Engineer: The target is the DUF6318 domain-containing protein from Rothia dentocariosa.

Target sequence: MYGPAQNVPKPKTEEGYTNASLEGMTKSVKAWTEWRNYGLQTGDFKEAYKFISKNFTDEQKTYDFDTRLYKKGGWIVGGDVHGYEFHGEPINHGGGKYKWKFFMAWPHLIYIEADGEHYKEVVNKDYENNWYMMTLHHDGNRWLIDSVEFLDMKGEKNEE

Starting binder: MASLDFDVVLRTKKEVLEAMAYVRKHGGDDENAQNLFEALLSALPYLSDDDNGKEVRFRYKIEV

Folding the sequences together gives this model.
């Protein structure tokens, strides 16, 4: 009955996103989330790929899996990241690398095979425990995300 | 003829890794088994070593 989304609008990346500044970093992460959502809805992750480094292998494998799913005639429903915020200030770890705690809200998503019958559903039941540590760096031309790692904040104080 | 019916909920990386091992051992060359293995692998970034309030639910039938 359902199929992939149609006529999905492309996000617009803000001017200045490549600047080696806090503003450029913030704009790049925003653009990444928007292009990642576009990829989930369309199977086209080419722009999202540009925001992640070669070191972010789990994310690259996710894009590869999602791309193959769409290529085989499957699709993805829901799962848009639709709420994020950074906590505190980014921490400079030297060598151009920064760490920044951020919150990222998403309800759930469904990966559907071409037959519409075989599927995977990822359910996020605890939105309050959706904190992540983002590691990123500026390579001289643009910001690249190196990792996004889940932080288990249940019953714990904010720590680094 | 036998089949494996994966209509289950997984909540930790360990559970996903165990399911991956099971599918690899028993699924053979079945196309749905290959798809399920890749789907299980792609689920790891969502889960942690402990239950983090997220879960992955699968619906697959595999001929063995």
């Amino acid at each position: 009955m359902y199929g992939p989304a149609q006529n999905v609008p492309k996000p617009k990346t803000e001017e200045g996103y490549t600047n080696a500044s806090l503003e450029g970093m913030t704009k790049s992460v925003k653009a990444w989330t928007e292009w990642r959502n576009y990829g989930l809805q369309t199977g086209d992750f080419k722009e999202a790929y540009k925001f992640i480094s070669k070191n972010f292998t789990d994310e690259q494998k996710t894009y590869d899996f999602d791309t193959r799913l769409y290529k085989k005639g499957g699709w993805i429903v829901g799962g848009d990241v639709h709420g994020y915020e950074f906590h505190g200030e980014p921490i400079n770890h030297g060598g151009g690398k920064y760490k920044w705690k951020f919150f990222m809200a998403w309800p759930h998503l469904i990966y559907i095979e071409a037959d519409g019958e075989h599927y995977k559903e990822v359910v996020n039941k605890d939105y309050e425990n959706n904190w992540y540590m983002m590691t990123l760096h500026h390579d001289g031309n643009r910001w690249l995300i190196d990792s996004v790692e889940f932080l288990d904040m249940k019953g714990e104080k904010n720590e680094e | 003829m036998a089949s494996l019916d994966f209509d289950v909920v997984l909540r930790t990386k360990k559970e996903v890794l165990e399911a991956m091992a099971y599918v690899r051992k028993h699924g053979g060359d079945d196309e749905n088994a290959q798809n399920l293995f890749e789907a299980l692998l792609s689920a790891l970034p969502y889960l942690s070593d402990d239950d983090n309030g997220k879960e992955v639910r699968f619906r697959y039938k595999i001929e063995v």

Analyst: All structures and effects on binding here are computed predictions, not measurements.

Engineer: Binder Y46 sits against target W106 and V122 and hydrogen-bonds to Y111, while binder R59 pairs its backbone with target Y119. Does Y46F+R59K weaken the interaction?

Analyst: No, it is predicted to tighten, making this the best design so far. F46 loses the hydrogen bond but adds target L109, and K59 keeps the backbone pairing. A plain ring probably suits this greasy patch, though either mutation could be responsible.

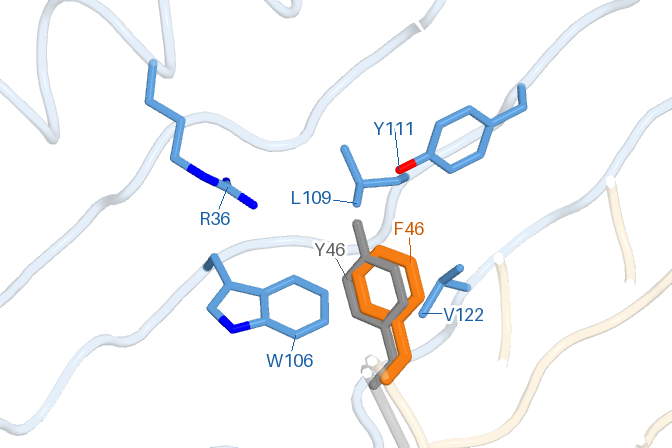
Y46F near target W106, L109, Y111 and V122, with the old side chain gray, the new one orange and target residues blue. Here and below, any dashes link polar atoms that lie close in one sampled model; the discussion ignores those that don't recur across predictions.

Engineer: Building on that, binder E38 touches target F65 and forms a salt bridge with R68. Binder R57 pairs with target E121 and touches V123. Can I order E38R+R57F without worrying about losing binding?

Analyst: No, predicted binding drops sharply, and no reliable complex emerges. Arginine may repel target R68, while phenylalanine removes a positive charge beside target E121.

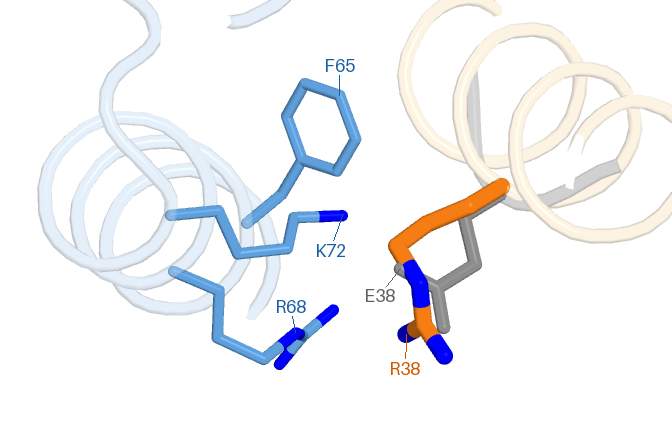
E38R near target F65, R68 and K72.

Engineer: Binder E55, on the same strand as R57, pairs its backbone with target V123 and forms a salt bridge with K125. Give a verdict on E55G+R57M: tighter, looser, or same binding?

Analyst: Much looser in the prediction, with the binder's placement uncertain. Both charges disappear, and flexible glycine may unsettle the strand.

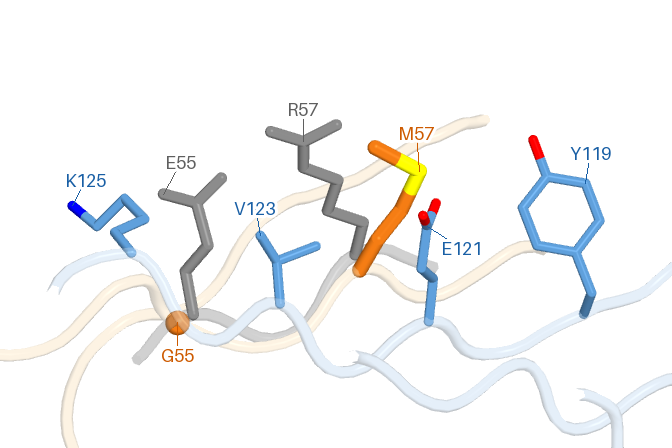
E55G+R57M near target E121, V123 and K125.

Engineer: Binder E38 faces target R68, and binder F46 rests on target W106, L109 and V122. Is it true that E38V+F46E would leave binding unaffected?

Analyst: No, computed binding falls steeply, without a dependable pose. Putting a charge against hydrophobic residues is probably costly, and valine cannot make the salt bridge.

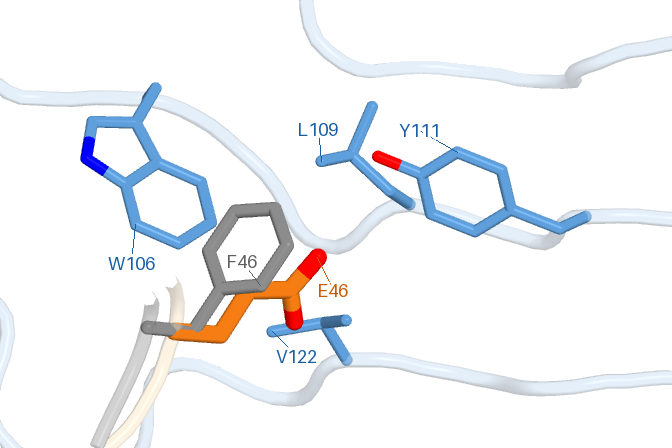
F46E near target W106, L109, Y111 and V122.

Engineer: Binder E38 and E55 bridge to target R68 and K125, respectively. Weaker or stronger: the binder with E38S+E55F?

Analyst: Far weaker, as modelled. S38 still touches target F65, and F55 keeps its backbone pairing while lying against target V123 and K125. Both salt bridges vanish, however, and binder F46 loses target W106. Packing apparently cannot replace the charge pairs.

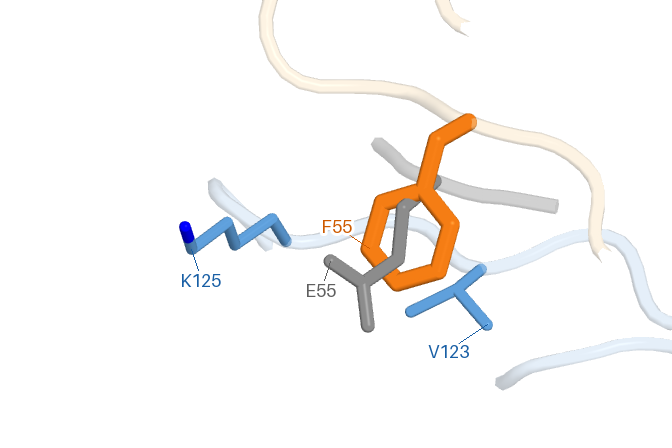
E55F near target V123 and K125.

Engineer: In the binder's loop, D51 has no consistent partner, and G53 makes backbone hydrogen bonds with target K125 and D126. Does D51E+G53E weaken the interaction?

Analyst: Yes, it is predicted to weaken greatly, with no clear docking. The turn may need glycine's unusual backbone angles, and glutamate could repel target D126.

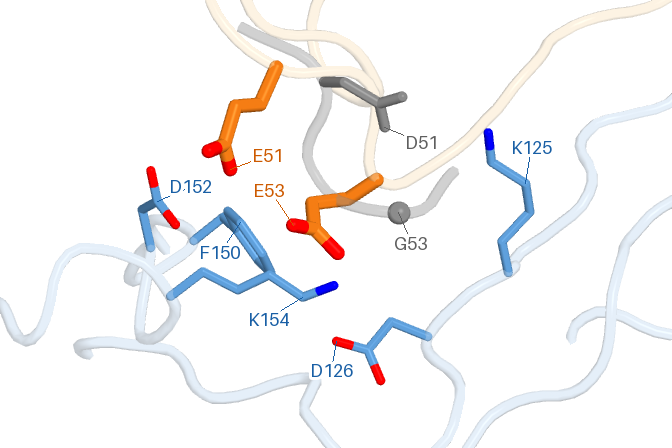
D51E+G53E near target K125, D126 and F150.

Engineer: Returning to the binder glutamates that meet target R68 and K125, can I order E38I+E55D without risking binding?

Analyst: No, expect a large drop, and the pose is unresolved. Isoleucine removes one charge pair, while aspartate keeps the other charge but shortens its reach. Either could matter.

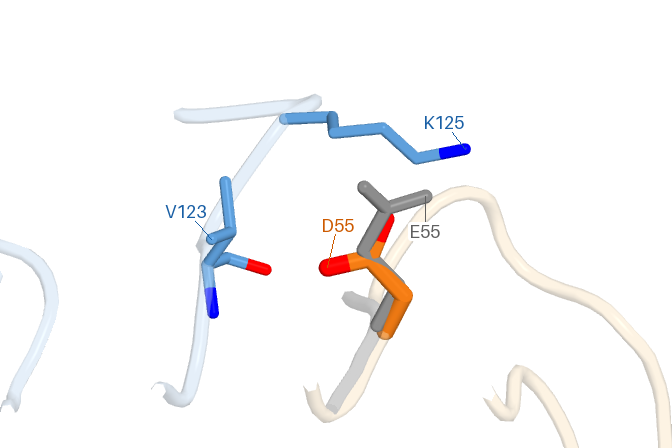
E55D near target V123 and K125.

Engineer: Binder A43 only grazes target K120, and binder E55 meets target V123 and K125. What is the verdict on A43N+E55L: tighter, looser, or the same?

Analyst: Predicted to be much looser, with no trustworthy placement. Leucine forfeits the salt bridge, and asparagine may crowd the helix face.

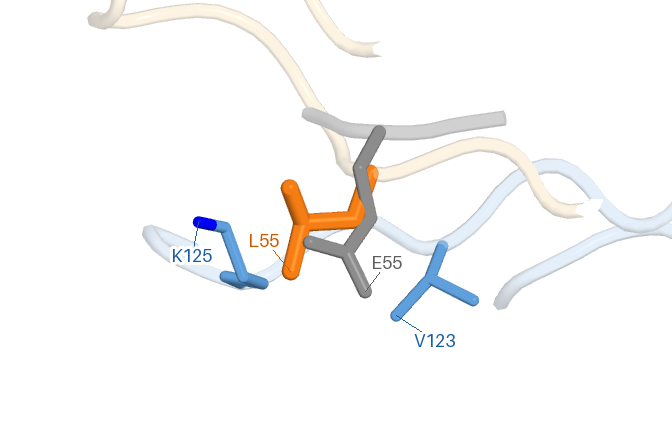
E55L near target V123 and K125.

Engineer: On the binder's second helix, A39 touches target K120, while S42 hydrogen-bonds to that lysine and touches target F65. Would A39S+S42H leave binding unaffected?

Analyst: No, predicted binding rises, and this becomes the best design so far. S39 hydrogen-bonds to target K120. H42 lies against target T62, F65 and Y111 and hydrogen-bonds to D66 and K120. A polar ring plausibly suits this mix of aromatic and charged neighbors, but the two contributions cannot be separated.

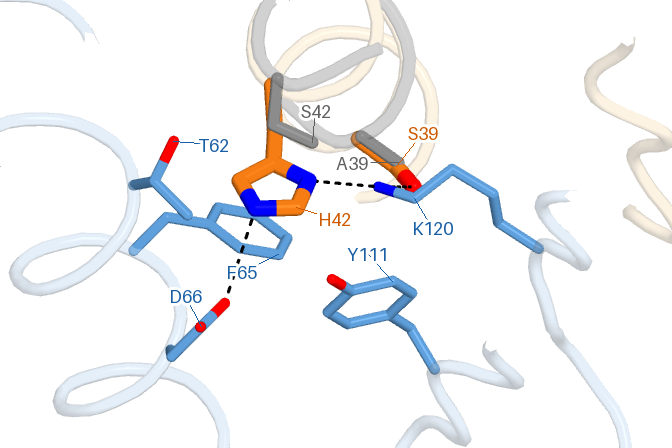
A39S+S42H near target T62, F65, D66, Y111 and K120.

Engineer: In that design, binder N32 brushes target H118, and binder S39 bonds to target K120. Is the binder weaker or stronger with N32V+S39A?

Analyst: Much weaker by prediction, with no convincing complex. Losing the serine hydroxyl may matter beside binder H42, although alanine was tolerated in earlier designs and valine's role is unclear.

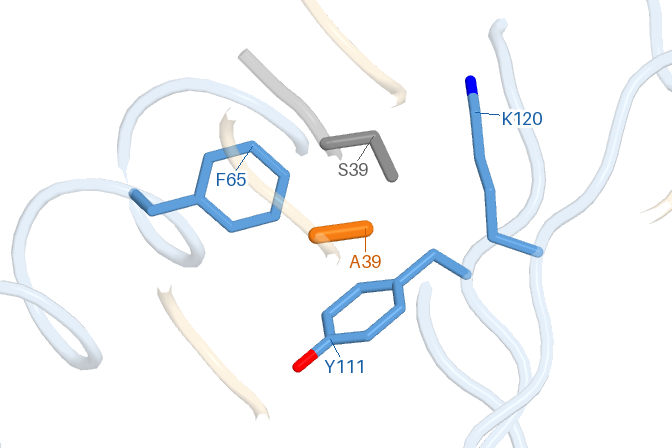
S39A near target F65, Y111 and K120.

Engineer: Binder F46 covers target W106, L109 and V122, and binder F58 leans on target K120. Does F46N+F58A weaken the interaction?

Analyst: Yes, severely in the prediction, and the pose becomes doubtful. Removing both rings probably strips away much of the hydrophobic contact.

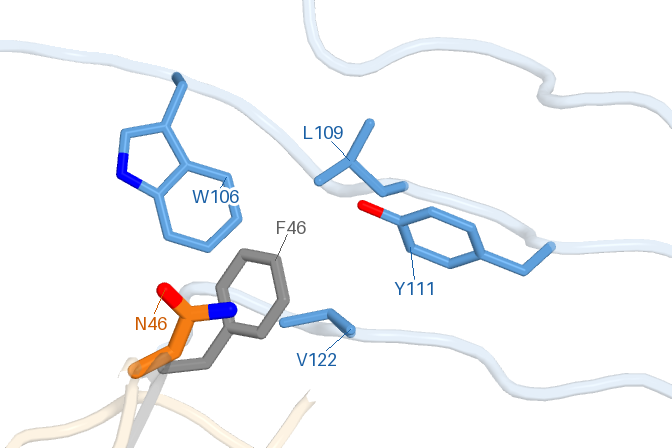
F46N near target W106, L109, Y111 and V122.

Engineer: Binder H42 bonds to target D66 and K120. Binder K54 lies along target W106 and N124 and bonds to N130 and Y132. Is H42F+K54E safe to order without losing binding?

Analyst: No, binding is expected to fall sharply, with no settled pose. Phenylalanine cannot make histidine's hydrogen bonds, and glutamate is shorter than lysine and oppositely charged.

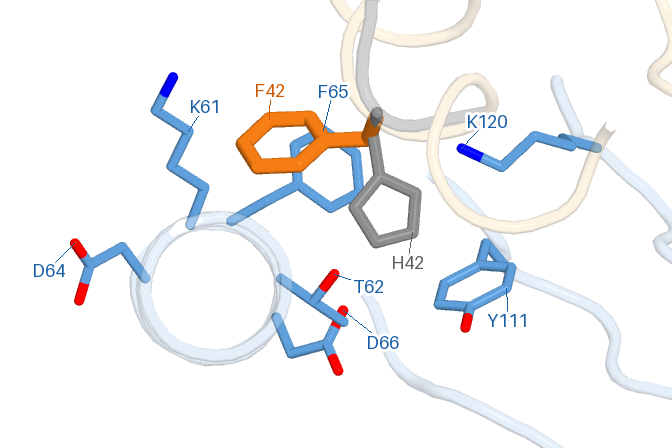
H42F near target T62, F65, D66, Y111 and K120.

Engineer: Binder F46 meets target W106, L109 and V122, and binder E55 bridges to target K125. Your verdict on F46W+E55D: tighter, looser, or the same?

Analyst: Far looser, as computed. Both new residues keep their predecessors' partners, so their own contacts don't explain it. Elsewhere, binder N32 and D51 gain polar contacts, but S39 loses a hydrogen bond to target K120 and H42 loses its bond to target D66. The bulkier ring or shorter acid may shift the binder.

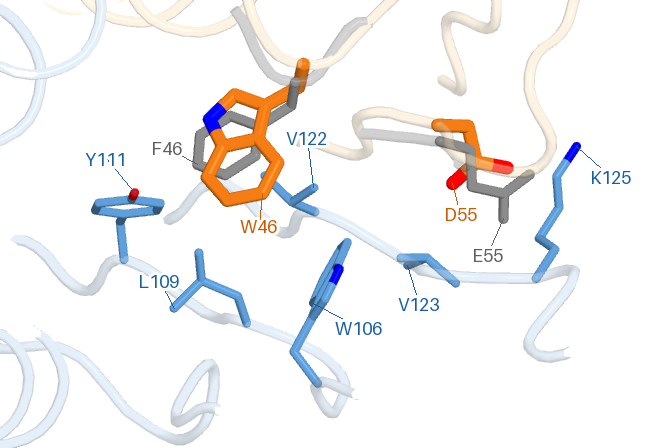
F46W+E55D near target W106, L109, V122, V123 and K125.

Engineer: Binder N35 touches target E113, and binder A43 skims target K120. Is it true that N35K+A43W would leave binding unchanged?

Analyst: No, predicted binding drops heavily, and the placement is unreliable. Lysine might complement target E113, but tryptophan may be too large for alanine's space.

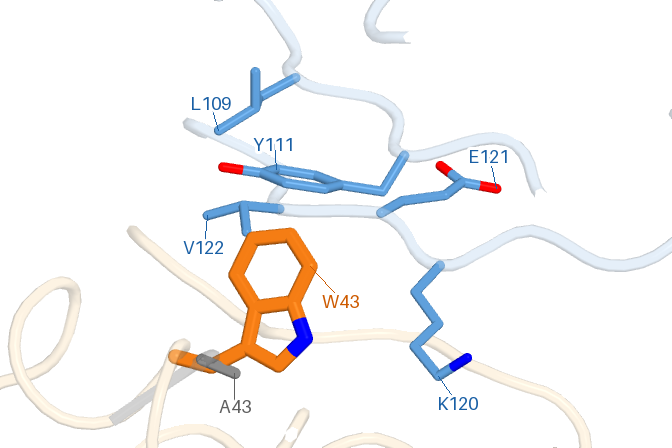
A43W near target L109, Y111, K120 and V122.

Engineer: Binder F58 touches target K120. Binder Y60 hydrogen-bonds to target E113 and rests on H118 and Y119. Weaker or stronger with F58P+Y60R?

Analyst: Predicted to be far weaker, without a credible pose. Proline lacks a backbone NH and probably disrupts the strand, while arginine gives up the aromatic ring.

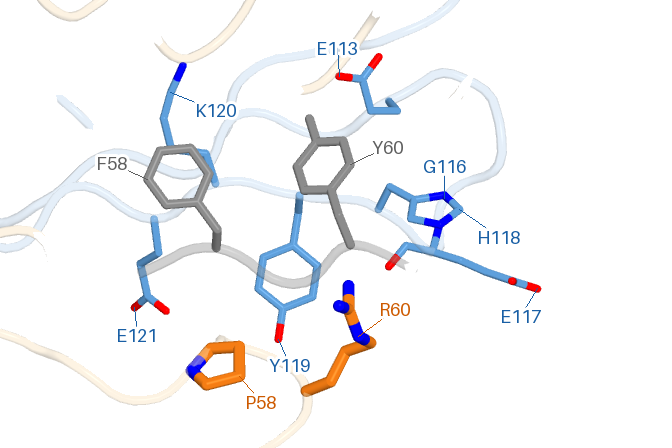
F58P+Y60R near target E113, H118, Y119 and K120.

Engineer: Binder N32 lightly contacts target H118, and binder P45 touches target D58. Does N32V+P45L weaken the interaction?

Analyst: No, the modelled interaction tightens, giving a new best design so far. V32 settles against target H118, and L45 spans target D58, K61 and T62. Binder F46 also gains target Y111 and binder D51 bridges to target K125, although a few hydrogen bonds disappear. Leucine probably covers more surface and suits a helix better than proline. Since N32V also appeared in a losing mutant, its effect remains uncertain.

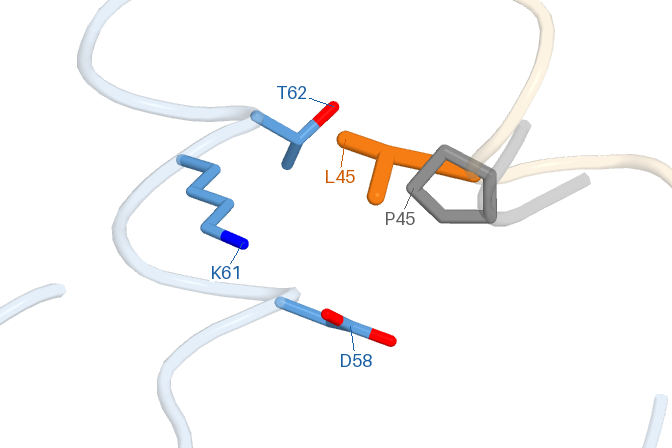
P45L near target D58, K61 and T62.

Engineer: From there, binder N52 touches target F150, and binder F58 rests on target K120. Can I order N52E+F58I without worrying about binding?

Analyst: No, predicted binding declines steeply. E52 still touches target F150, but I58 hardly reaches target K120. A flat ring may cradle the lysine's carbon chain better, though the added charge could also hurt.

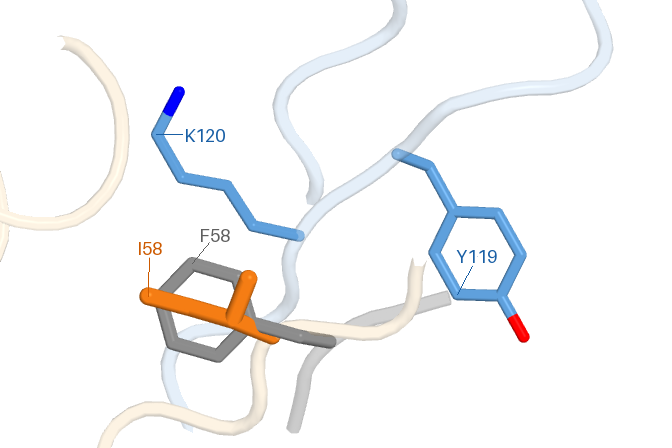
F58I near target Y119 and K120.

Engineer: Binder V32 sits against target H118, and binder E55 bridges to target K125. Tighter, looser, or the same with V32F+E55D?

Analyst: Much looser in the prediction, with the docking in doubt. Phenylalanine may crowd target H118. Every mutant containing E55D fares badly, which suggests that length matters, but it is never tested alone.

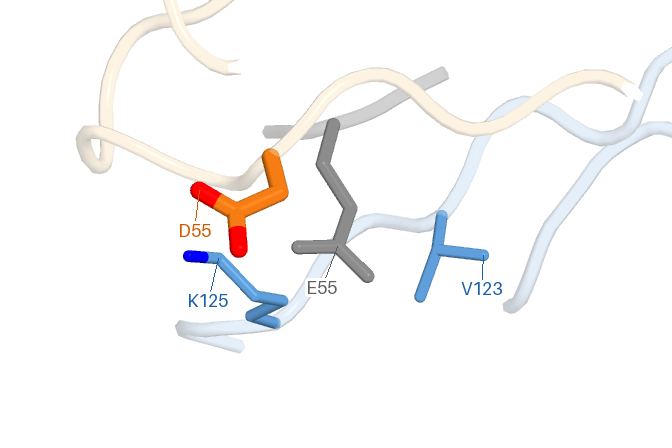
E55D beside target V123 and K125.

Engineer: Which design is best overall?

Analyst: The one carrying N32V+A39S+S42H+P45L+Y46F+R59K, which is predicted to bind far better than the start, with a confidently modelled interface.

Final binder: MASLDFDVVLRTKKEVLEAMAYVRKHGGDDEVAQNLFESLLHALLFLSDDDNGKEVRFKYKIEV

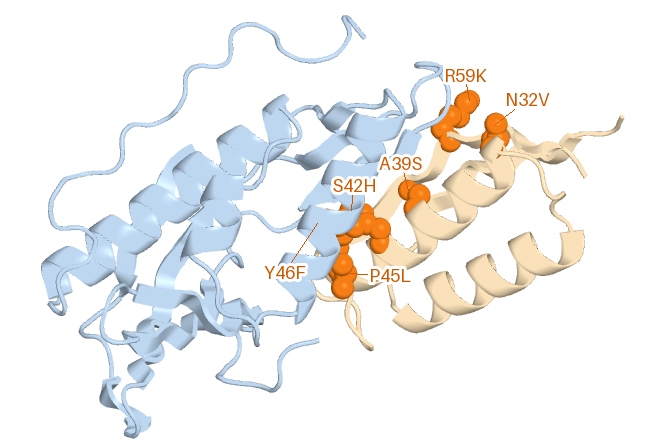
The final complex, with the target pale blue, the binder pale orange and the mutated side chains as orange spheres.

Engineer: What does this target want from a binder?

Analyst: The predictions favor a strand and a helix working together, though the paired mutations make each preference an inference. Binder residues 55, 57 and 59 pair their backbones with target V123, E121 and Y119. Around that pairing, keep glycine at binder 53, lysine at 54, glutamate at 55 for target K125, and aromatic rings at 58 and 60.

On the binder's helix, the favored residues are glutamate at 38 for target R68 and K72, serine at 39 and histidine at 42 around target K120, leucine at 45, and phenylalanine at 46 against target L109, Y111 and V122. Small side chains appear safest at binder 32 and 43. Avoid removing or shortening the two glutamates, putting polar or larger residues at 46, and placing proline or glycine within the pairing strand.